# Side-chain swaps in an antibody Fv directed at a bacterial TetR family transcriptional regulator

Target sequence: MADSDSRTLMLVGAINAFREHGIATTSLTEIVERSGAPRGSVYHYFPEGKGQLAGEAVAYFGRGVSAAISSMIAQSSPPEIIDAVVTIFRNSLVESDFTSSCPVAAAAVEGASTPAALTAAGESFTSWESLLTSFFWQQGQPSETAAQWATVVIASIEGATLMAKAQHTTAPLDRIGAHLKALVSAPS

Starting Fv, numbered sequentially along each chain (H: heavy, L: light; target residues carry no prefix): VH: EVQLQQSGAELVRPGASVKLSCKASGYTFTSNYMHWVKQTPVHGLEWIGAIDPKSGETVYNQKFKGKATLTADISSTTAYMELRSLTSEDSAVYFCISHRDIFPYDYWGQGTTLTVSS VL: DIVMTQSPSSLAVSAGEKVTLSCKSSQSLLYELFWLNLLAWYQQKPGLSPTLLIYWASNRDSGVPDRFTGSGSGTDFTLTITSVQAEDLAVYYCKQYYDGLTFGGGTKLEIK

Modelled complex:
């Protein structure tokens, strides 16, 4: 069940601002306004300010994706996992009219300005890779191939999302999705 | 390869109870909530409730509290719905649906027809 | 409980015509973490279980023809069928899966 208390509302507000225009350009005022949380509550929940909030917001999103991958693995084939992940990213682009991107990727790109967010992004990518590696291994791939596939999947979808955002079309993401499904469906 | 196999049609008398079953295969039984819905021509599809097979926790539509009881047996990967104090209004087709939270894929059983007749 | 209101309750159209079905939710179905509207559309032909057409409000399930289009966000959703064909005779349901599962009352589509 989603937690909708004021702290969580601010994390979601921050995630939405970050995915739209990045961490460095997002003010605490904007986050409060997006979240609907009380104006004075930021430093109550996040005493260290924007850096703490950014790090926790990126980690929250990263854990959400990890939970989603974990839940899908139990009952999905490799190409179904690809379809689901690509669809999540496609919907984010379309629903935002191509203004949204992955907040984990945003934190990785902006690393120097928000070290806590960069650390959370690294931990998120590591978690995602570990989950997919384990999945492909359980599906019959050798451990080295499983790790390579996990990295290719994550890197390709993240890169294609950036391309799709900049080009204002889902075409790069759709092409990568089709190719990744072919990759993970190939006999080993 | 995911399959939900429901128990066969039931003809029962008013006032009795019935226990319907839904046998799951092709996925990890504890990974999804098992939902039950009732279908009649008058009301269409009505959600009855859901059970988390892992914890045994249940959530019910208020309309069906007291009427339906949901259980699950992990060892047999089977979910059950007991309907009590049956009346003709309980005559319906009942479906089980395996579904996880926000994800798009759900799986439907074939339906069990319950007829309550004197 | 989330109430789903679907309209119209029935309609009849000629083959080749366009139809639009409406589904309204008593509260937002937007799961903001992933920007996903937790709304699906189902087709049920007589004697059969419902089959998935559209998930996450706008995504066609595999094998669903391009003439089926889902749209909308938050509380207001539509299913559009362009160039209706004879095999589209069915009852169409919307379903929310934000909190529990609840269905609209259905729309019966007949082909003249």
């Amino acid at each position: 069940m989603a937690d909708s208390d004021s702290r969580t509302l601010m994390l979601v507000g921050a995630i939405n601002a970050f995915r739209e225009h990045g961490i460095a350009t997002t003010s605490l005022t904007e986050i409060v306004e997006r979240s609907g949380a009380p104006r004075g509550s930021v430093y109550h929940y996040f005493p260290e300010g924007k850096g703490q909030l950014a790090g926790e917001a990126v980690a929250y999103f990263g854990r959400g994706v990890s939970a989603a991958i974990s839940s899908m693995i139990a009952q999905s084939s490799p190409p179904e996992i690809i379809d689901a992940v690509v669809t999540i990213f496609r919907n984010s682009l379309v629903e935002s009219d191509f203004t949204s991107s992955c907040p984990v990727a945003a934190a990785a790109v902006e690393g120097a300005s928000t070290p806590a967010a960069l650390t959370a992004a690294g931990e998120s990518f590591t978690s995602w890779e570990s989950l997919l590696t384990s999945f492909f291994w359980q599906q019959g791939q050798p451990s080295e191939t499983a790790a390579q596939w996990a990295t290719v999947v994550i890197a390709s979808i993240e890169g294609a999302t950036l391309m799709a955002k900049a080009q204002h079309t889902t075409a790069p993401l759709d092409r990568i999705g089709a190719h990744l499904k072919a990759l993970v469906s190939a006999p080993s | 390869e995911v399959q939900l196999q429901q128990s066969g049609a039931e003809l029962v008398r008013p006032g009795a109870s019935v226990k319907l079953s839904c046998k799951a295969s092709g996925y990890t039984f504890t990974s999804n909530y098992m939902h039950w819905v009732k279908q009649t021509p008058v009301h269409g599809l009505e959600w009855i409730g859901a059970i988390d097979p892992k914890s045994g926790e249940t959530v019910y539509n208020q309309k069906f509290k007291g009427k339906a009881t949901l259980t699950a047996d992990i060892s047999s990967t089977t979910a059950y719905m007991e309907l009590r104090s049956l009346t003709s209004e309980d005559s319906a087709v009942y479906f089980c649906i395996s579904h996880r939270d926000i994800f798009p894929y759900d799986y439907w059983g074939q339906g069990t027809t319950l007829t309550v007749s004197s | 409980d989330i109430v789903m209101t679907q309209s119209p309750s029935s309609l009849a159209v000629s083959a080749g015509e366009k139809v639009t079905l409406s589904c309204k939710s008593s509260q937002s179905l937007l799961y903001e973490l992933f920007w996903l509207n937790l709304l699906a559309w189902y087709q049920q032909k007589p004697g059969l279980s419902p089959t998935l057409l559209i998930y996450w409000a706008s995504n066609r399930d595999s094998g669903v023809p391009d003439r089926f289009t889902g749209s909308g966000s938050g509380t207001d959703f539509t299913l559009t069928i362009t160039s209706v064909q004879a095999e589209d005779l069915a009852v169409y349901y919307c379903k929310q899966y934000y909190d529990g599962l609840t269905f609209g009352g259905g729309t019966k589509l007949e082909i003249k």

All structures and outcomes described here were computational predictions, not measurements.

## The Gln75 loop and the helices facing CDR-L1

Step 1 introduced H:p.Tyr27Asp in CDR-H1, where the tyrosine had rested against Gln75 in a target loop. Predicted affinity came out even with the starting design, which remained the template for further swaps. The aspartate made no lasting contact, and L:Asn59 lost its hydrogen bond to Asn91. H:Thr28 took over the contact with Gln75, which may have compensated.

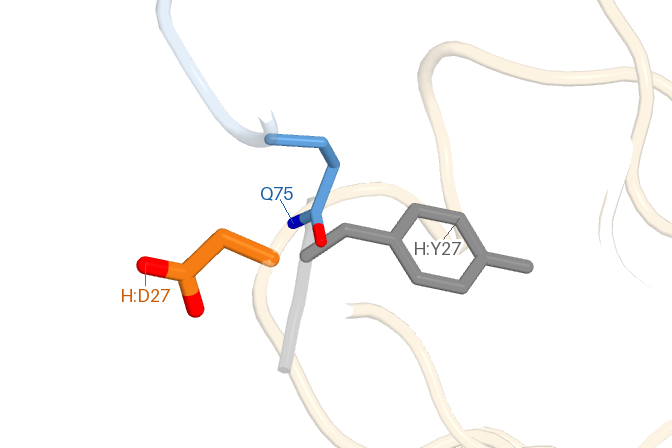
H:p.Tyr27Asp near Gln75, with the old binder superposed on the new pose, the old side chain in gray, the new one in orange and the target in blue. Throughout, dashed lines are the polar contacts of just the one model drawn; the discussion ignores those that don't recur across predictions.

Step 2 combined L:p.Glu32Ser, L:p.Phe34Leu and L:p.Trp35His in CDR-L1. The glutamate's backbone had hydrogen-bonded to Arg19, and the tryptophan had lain against Arg19, Glu95 and Ser96. The phenylalanine had covered a nonpolar helical patch of Phe61, Gly64, Val65, Ala68 and Ile88. Computed binding was judged equivalent, and the template was kept. The serine preserved the backbone bond, the leucine reached only Phe61, Gly64 and Ile88, and the histidine bonded to Arg19 and Ser92. L:Trp56 gained Ala84 while L:Asn59 lost Asn91, so gains and losses may have cancelled.

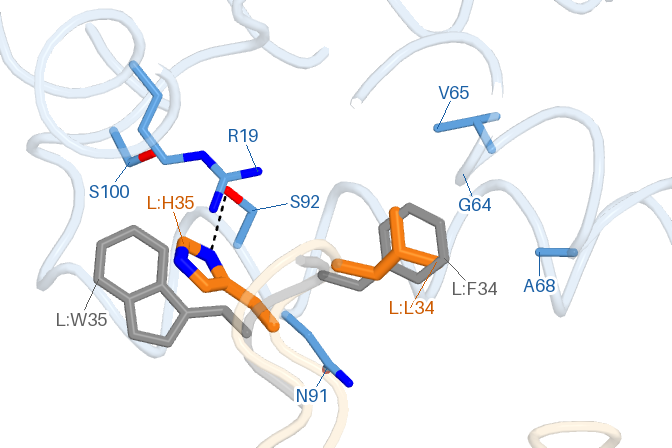
L:p.Trp35His and L:p.Phe34Leu with Arg19, Gly64, Val65, Ala68 and Ser92.

Step 3 made H:p.Asn32Asp at a CDR-H1 residue that had hydrogen-bonded to Gln75. The variant was modelled to bind as well as the template and was not adopted. Aspartate kept the bond, probably because it has nearly the same shape and can also accept a hydrogen bond from glutamine.

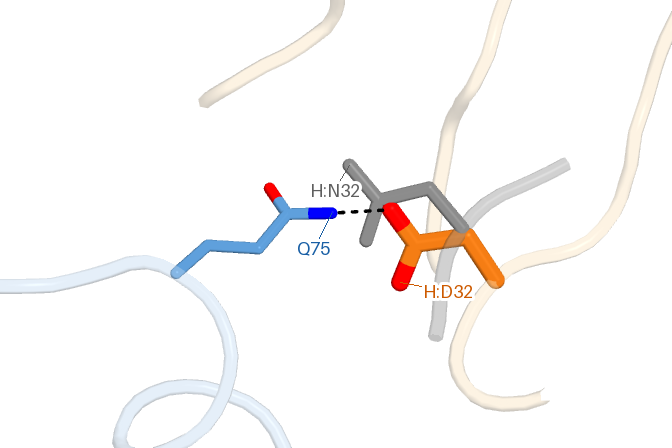
H:p.Asn32Asp beside Gln75.

Step 4 placed L:p.Phe34Arg where the ring had covered the patch around Phe61 and Ile88. The predicted verdict was a severely impaired binder, and the template stood. The variant could not be positioned reliably on the target. Burying a charge on a nonpolar surface, close to the positive Arg19, was probably costly.

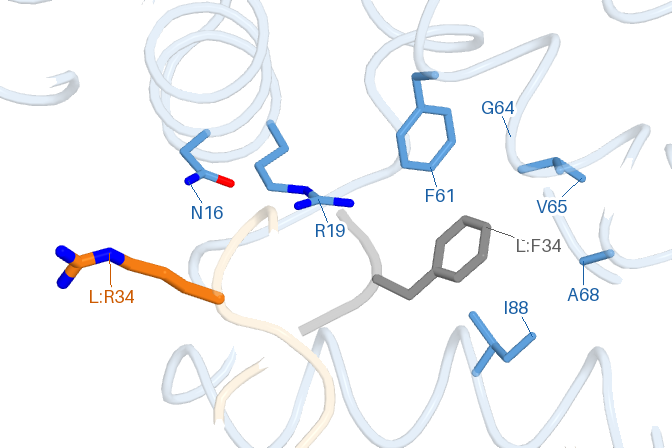
L:p.Phe34Arg, superposed on the earlier design's pose, with Arg19, Phe61, Val65 and Ile88.

Step 5 tested L:p.Trp35Asn, replacing the indole that had leaned on Arg19, Glu95 and Ser96. Predicted affinity came out far ahead, and the variant became the template. The asparagine hydrogen-bonded to Arg19 and Ser92 and stayed against Glu95, while H:Ser31 gained a bond to Gln75. A compact amide plausibly suited this polar site better than a bulky ring. Histidine had made similar bonds in step 2 without a net gain, although its companion swaps could have masked one.

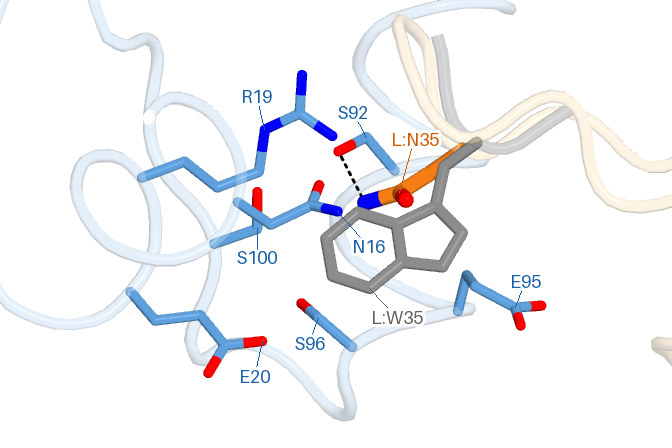
L:p.Trp35Asn among Arg19, Ser92, Glu95 and Ser96.

## The heavy-chain loops and the light-chain periphery

Step 6 introduced H:p.Ser31Val, replacing the CDR-H1 serine that had bonded to Gln75. Its modelled binding was judged equivalent, so the template did not change. The valine settled against Ala74, and H:Tyr27 left Gln75. A small hydrophobic contact apparently offset what was given up.

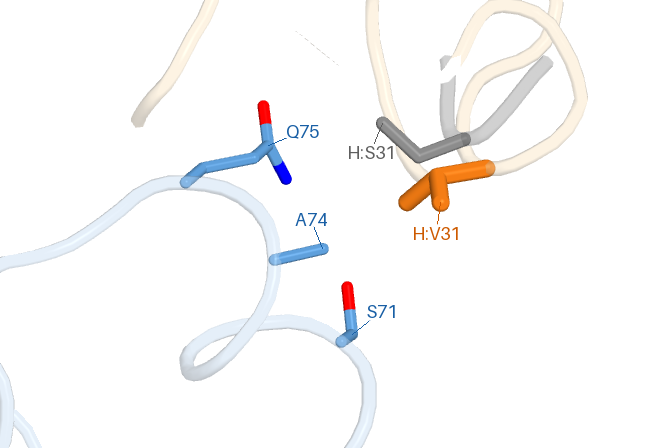
H:p.Ser31Val with Ser71, Ala74 and Gln75.

Step 7 combined H:p.Asn32Ser with H:p.Arg100Ser and H:p.Tyr105Phe in CDR-H3. The asparagine had bonded to Gln75, the arginine had lain against Ser71, and the tyrosine had made no persistent contact. The variant was predicted to be a worse binder than the template and was dropped. The new serines bonded to Gln75 and Ser71, respectively, and the phenylalanine met Ser76. However, the bonds from H:Ser31 to Gln75 and from L:Asn35 to Arg19 disappeared. Those losses may have outweighed the gains, but no single swap could be blamed.

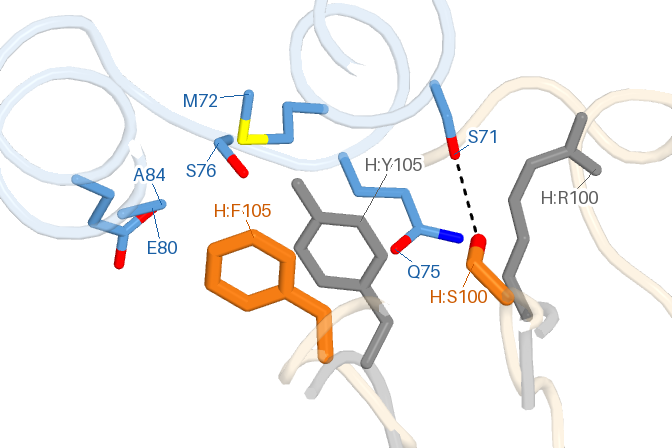
H:p.Tyr105Phe and H:p.Arg100Ser with Ser71, Met72, Gln75 and Ser76.

Step 8 joined H:p.Tyr105Phe to L:p.Tyr31Asp and L:p.Glu32Tyr. Of the old residues, only L:Glu32 had engaged the target steadily, through its backbone bond to Arg19. The computed verdict was a greatly impaired binder, and the template was retained. L:Tyr32 kept that bond and reached Val12 and Tyr60, while H:Phe105 grazed Gln75 and L:Asp31 stayed free. L:Leu33 exchanged Tyr60 for Gly64, L:Phe34 lost Phe61, and L:Leu30 lost Glu95. The swaps together seemed to have shifted CDR-L1 off its hydrophobic footing.

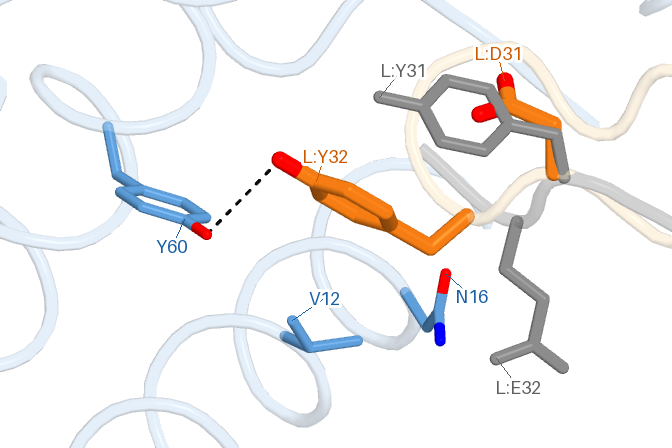
L:p.Glu32Tyr and L:p.Tyr31Asp with Val12, Asn16 and Tyr60.

Step 9 combined H:p.Ser31Val, H:p.Phe103Leu and L:p.Tyr98Leu. The serine had bonded to Gln75, and the CDR-H3 phenylalanine had sat against Ala68, Ser71 and Met72. The CDR-L3 tyrosine had no regular partner on the target. Predicted affinity came out ahead, and all three swaps entered the template. H:Val31 met Ala74, H:Leu103 kept Ser71 and Met72, and L:Leu98 remained unengaged. H:Tyr27 lost Gln75, and L:Phe34 lost Ala68. These contacts did not explain the gain. The valine had been neutral alone, which pointed to the leucines or the combination.

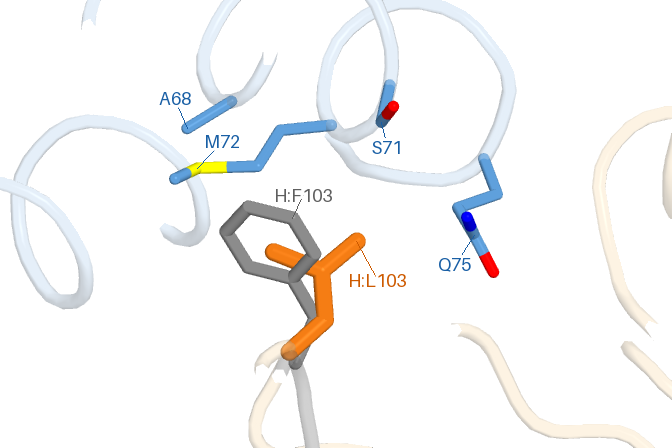
H:p.Phe103Leu with Ala68, Ser71, Met72 and Gln75.

Step 10 made H:p.Lys54Glu at a CDR-H2 residue with no stable target contact. The variant was expected to bind as well as the template and was not carried forward. The glutamate also stayed clear of the target, probably too far away for the reversed charge to matter.

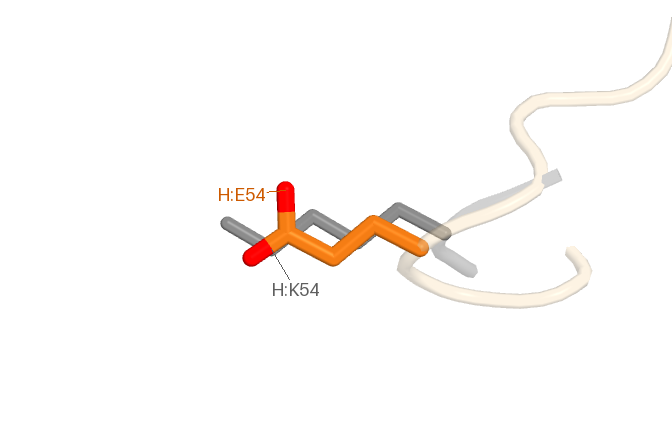
H:p.Lys54Glu, with no target residue near enough to be drawn.

## The Phe61 patch and the surface facing CDR-H3

Step 11 introduced L:p.Phe34Tyr, adding a hydroxyl to the ring that had contacted Phe61, Gly64, Val65 and Ile88. The predicted verdict was a strongly impaired binder, leaving the template in place. The tyrosine hydrogen-bonded to the backbone of Phe61 and Val65 but kept close packing only with Phe61. L:Asn35 also lost its bond to Arg19. Accommodating the hydroxyl probably displaced the ring, at a cost the new bonds could not repay.

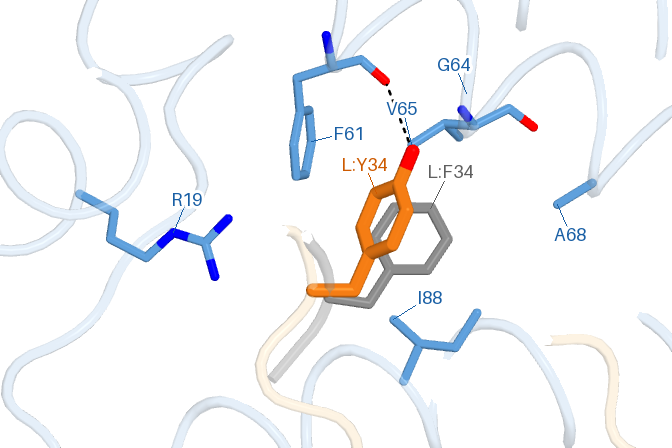
L:p.Phe34Tyr with Arg19, Phe61, Gly64, Val65 and Ile88.

Step 12 tested H:p.Arg100His, where the arginine had by then only brushed Ser71. Computed affinity came out ahead, and the variant became the template. The histidine hydrogen-bonded to Ser71, which H:Leu103 no longer touched. H:Tyr105 now lay against Met72 and Gln75 and bonded to Ser76. Serine had also bonded to Ser71 in step 7, so the benefit may have owed more to the compact ring letting the tyrosine settle than to that bond alone.

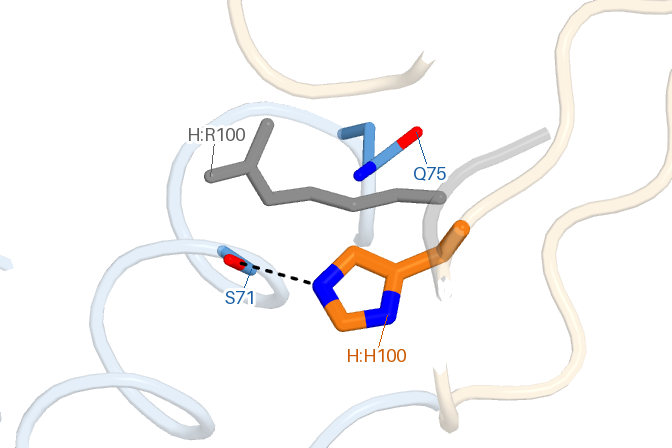
H:p.Arg100His with Ser71 and Gln75.

Step 13 combined L:p.Phe34Ile, L:p.Asn37Gly and L:p.Asp99Asn. The phenylalanine had filled its nonpolar patch, the asparagine had bonded to Glu95, and the CDR-L3 aspartate had made no sustained contact. Predicted binding was judged far worse, and the variant was discarded. The isoleucine touched only Phe61, and neither of the other new residues engaged the target. Bonds from L:Asn35 to Ser92 and from the framework residue L:Ser73 to Glu95 also vanished. Poorer filling by the β-branched side chain and a loop loosened by glycine could both have contributed.

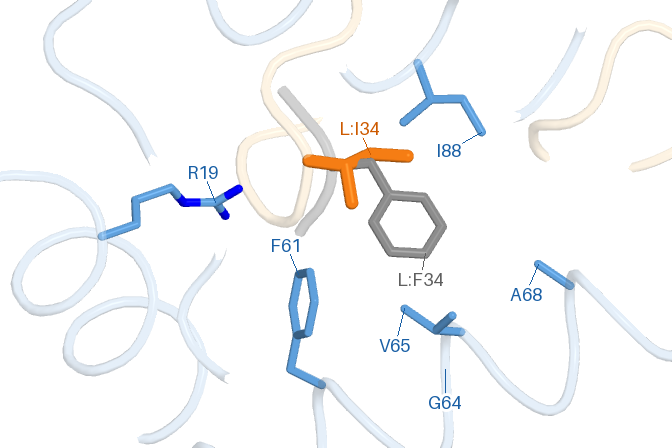
L:p.Phe34Ile with Phe61, Gly64, Val65 and Ile88.

Step 14 brought together H:p.Asn32Pro, H:p.Tyr105Arg and L:p.Phe34Asp. The asparagine had bonded to Gln75, the tyrosine had engaged Met72, Gln75 and Ser76, and the phenylalanine had occupied the Phe61 patch. The variant was modelled as a far worse binder than the template and was set aside. No dependable binding arrangement emerged. A carboxylate on the nonpolar patch was a plausible cause, as arginine had been, but all three swaps removed contacting side chains.

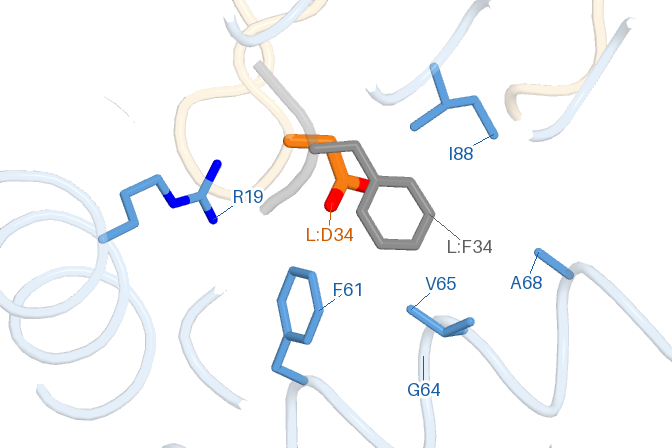
L:p.Phe34Asp, superposed on the earlier design's pose, with Phe61, Gly64, Val65 and Ile88.

Step 15 combined H:p.Asp101Trp, H:p.Tyr105Arg and L:p.Leu33Ala. The aspartate had no steady partner, and the tyrosine had engaged Met72, Gln75 and Ser76. The leucine had rested on Tyr60 and Phe61, with its backbone bonded to Arg19. The computed verdict was a heavily impaired binder, and the template was unchanged. Neither new heavy-chain residue held the target, and the alanine kept only the backbone bond. H:His100 still touched Ser71 but lost its hydrogen bond, H:Ile102 replaced H:Leu103 at Ala68, and L:Phe34 lost Ile88. Reduced packing by both chains probably accounted for the drop.

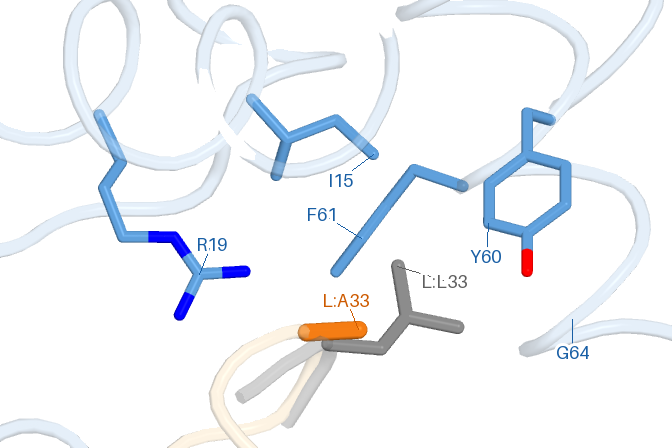
L:p.Leu33Ala with Ile15, Arg19, Tyr60 and Phe61.

## The assembled interface

The best design was the template from step 12, carrying H:p.Ser31Val, H:p.Arg100His, H:p.Phe103Leu, L:p.Trp35Asn and L:p.Tyr98Leu. Its interface was modelled with confidence, and it was predicted to bind far better than the starting Fv.

Final sequence: VH: EVQLQQSGAELVRPGASVKLSCKASGYTFTVNYMHWVKQTPVHGLEWIGAIDPKSGETVYNQKFKGKATLTADISSTTAYMELRSLTSEDSAVYFCISHHDILPYDYWGQGTTLTVSS VL: DIVMTQSPSSLAVSAGEKVTLSCKSSQSLLYELFNLNLLAWYQQKPGLSPTLLIYWASNRDSGVPDRFTGSGSGTDFTLTITSVQAEDLAVYYCKQYLDGLTFGGGTKLEIK

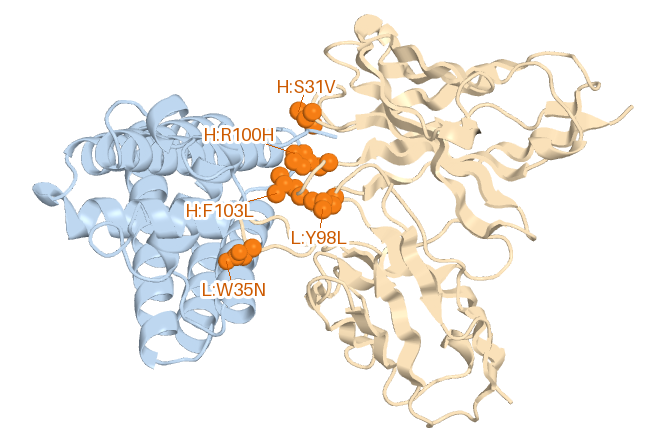
The whole final complex, with the target in pale blue, the binder in pale orange and the side chains that differ from the start as orange spheres.

## What the target wanted from a binder

The predictions favored hydrophobic cover for the helical patch of Tyr60, Phe61, Gly64, Val65 and Ile88. L:Phe34 was its centre, supported by L:Leu33, L:Leu36 and L:Trp56. Leucine was tolerated in place of L:Phe34 in one combination, whereas arginine and tyrosine were each strongly disfavored alone. Isoleucine and aspartate there, like alanine at L:Leu33, appeared only in combinations that fared much worse.

Around Ser92 and Glu95, the predictions favored compact hydrogen-bonding residues, above all L:Asn35 in place of tryptophan. L:Asn37, L:Ser73 and L:Asn59 extended this network to Glu95 and Asn91, while the L:Leu33 backbone held Arg19.

On the heavy chain, they favored H:His100 at Ser71, H:Leu103 against Ala68 and Met72, H:Tyr105 reaching Ser76, and a small polar residue such as H:Asn32 at Gln75. Single swaps at heavy-chain positions 27, 31, 32 and 54 changed little. Overall, the predictions argued against charges or hydroxyls on the nonpolar patch, and against new contacts bought at the expense of CDR-L1 packing.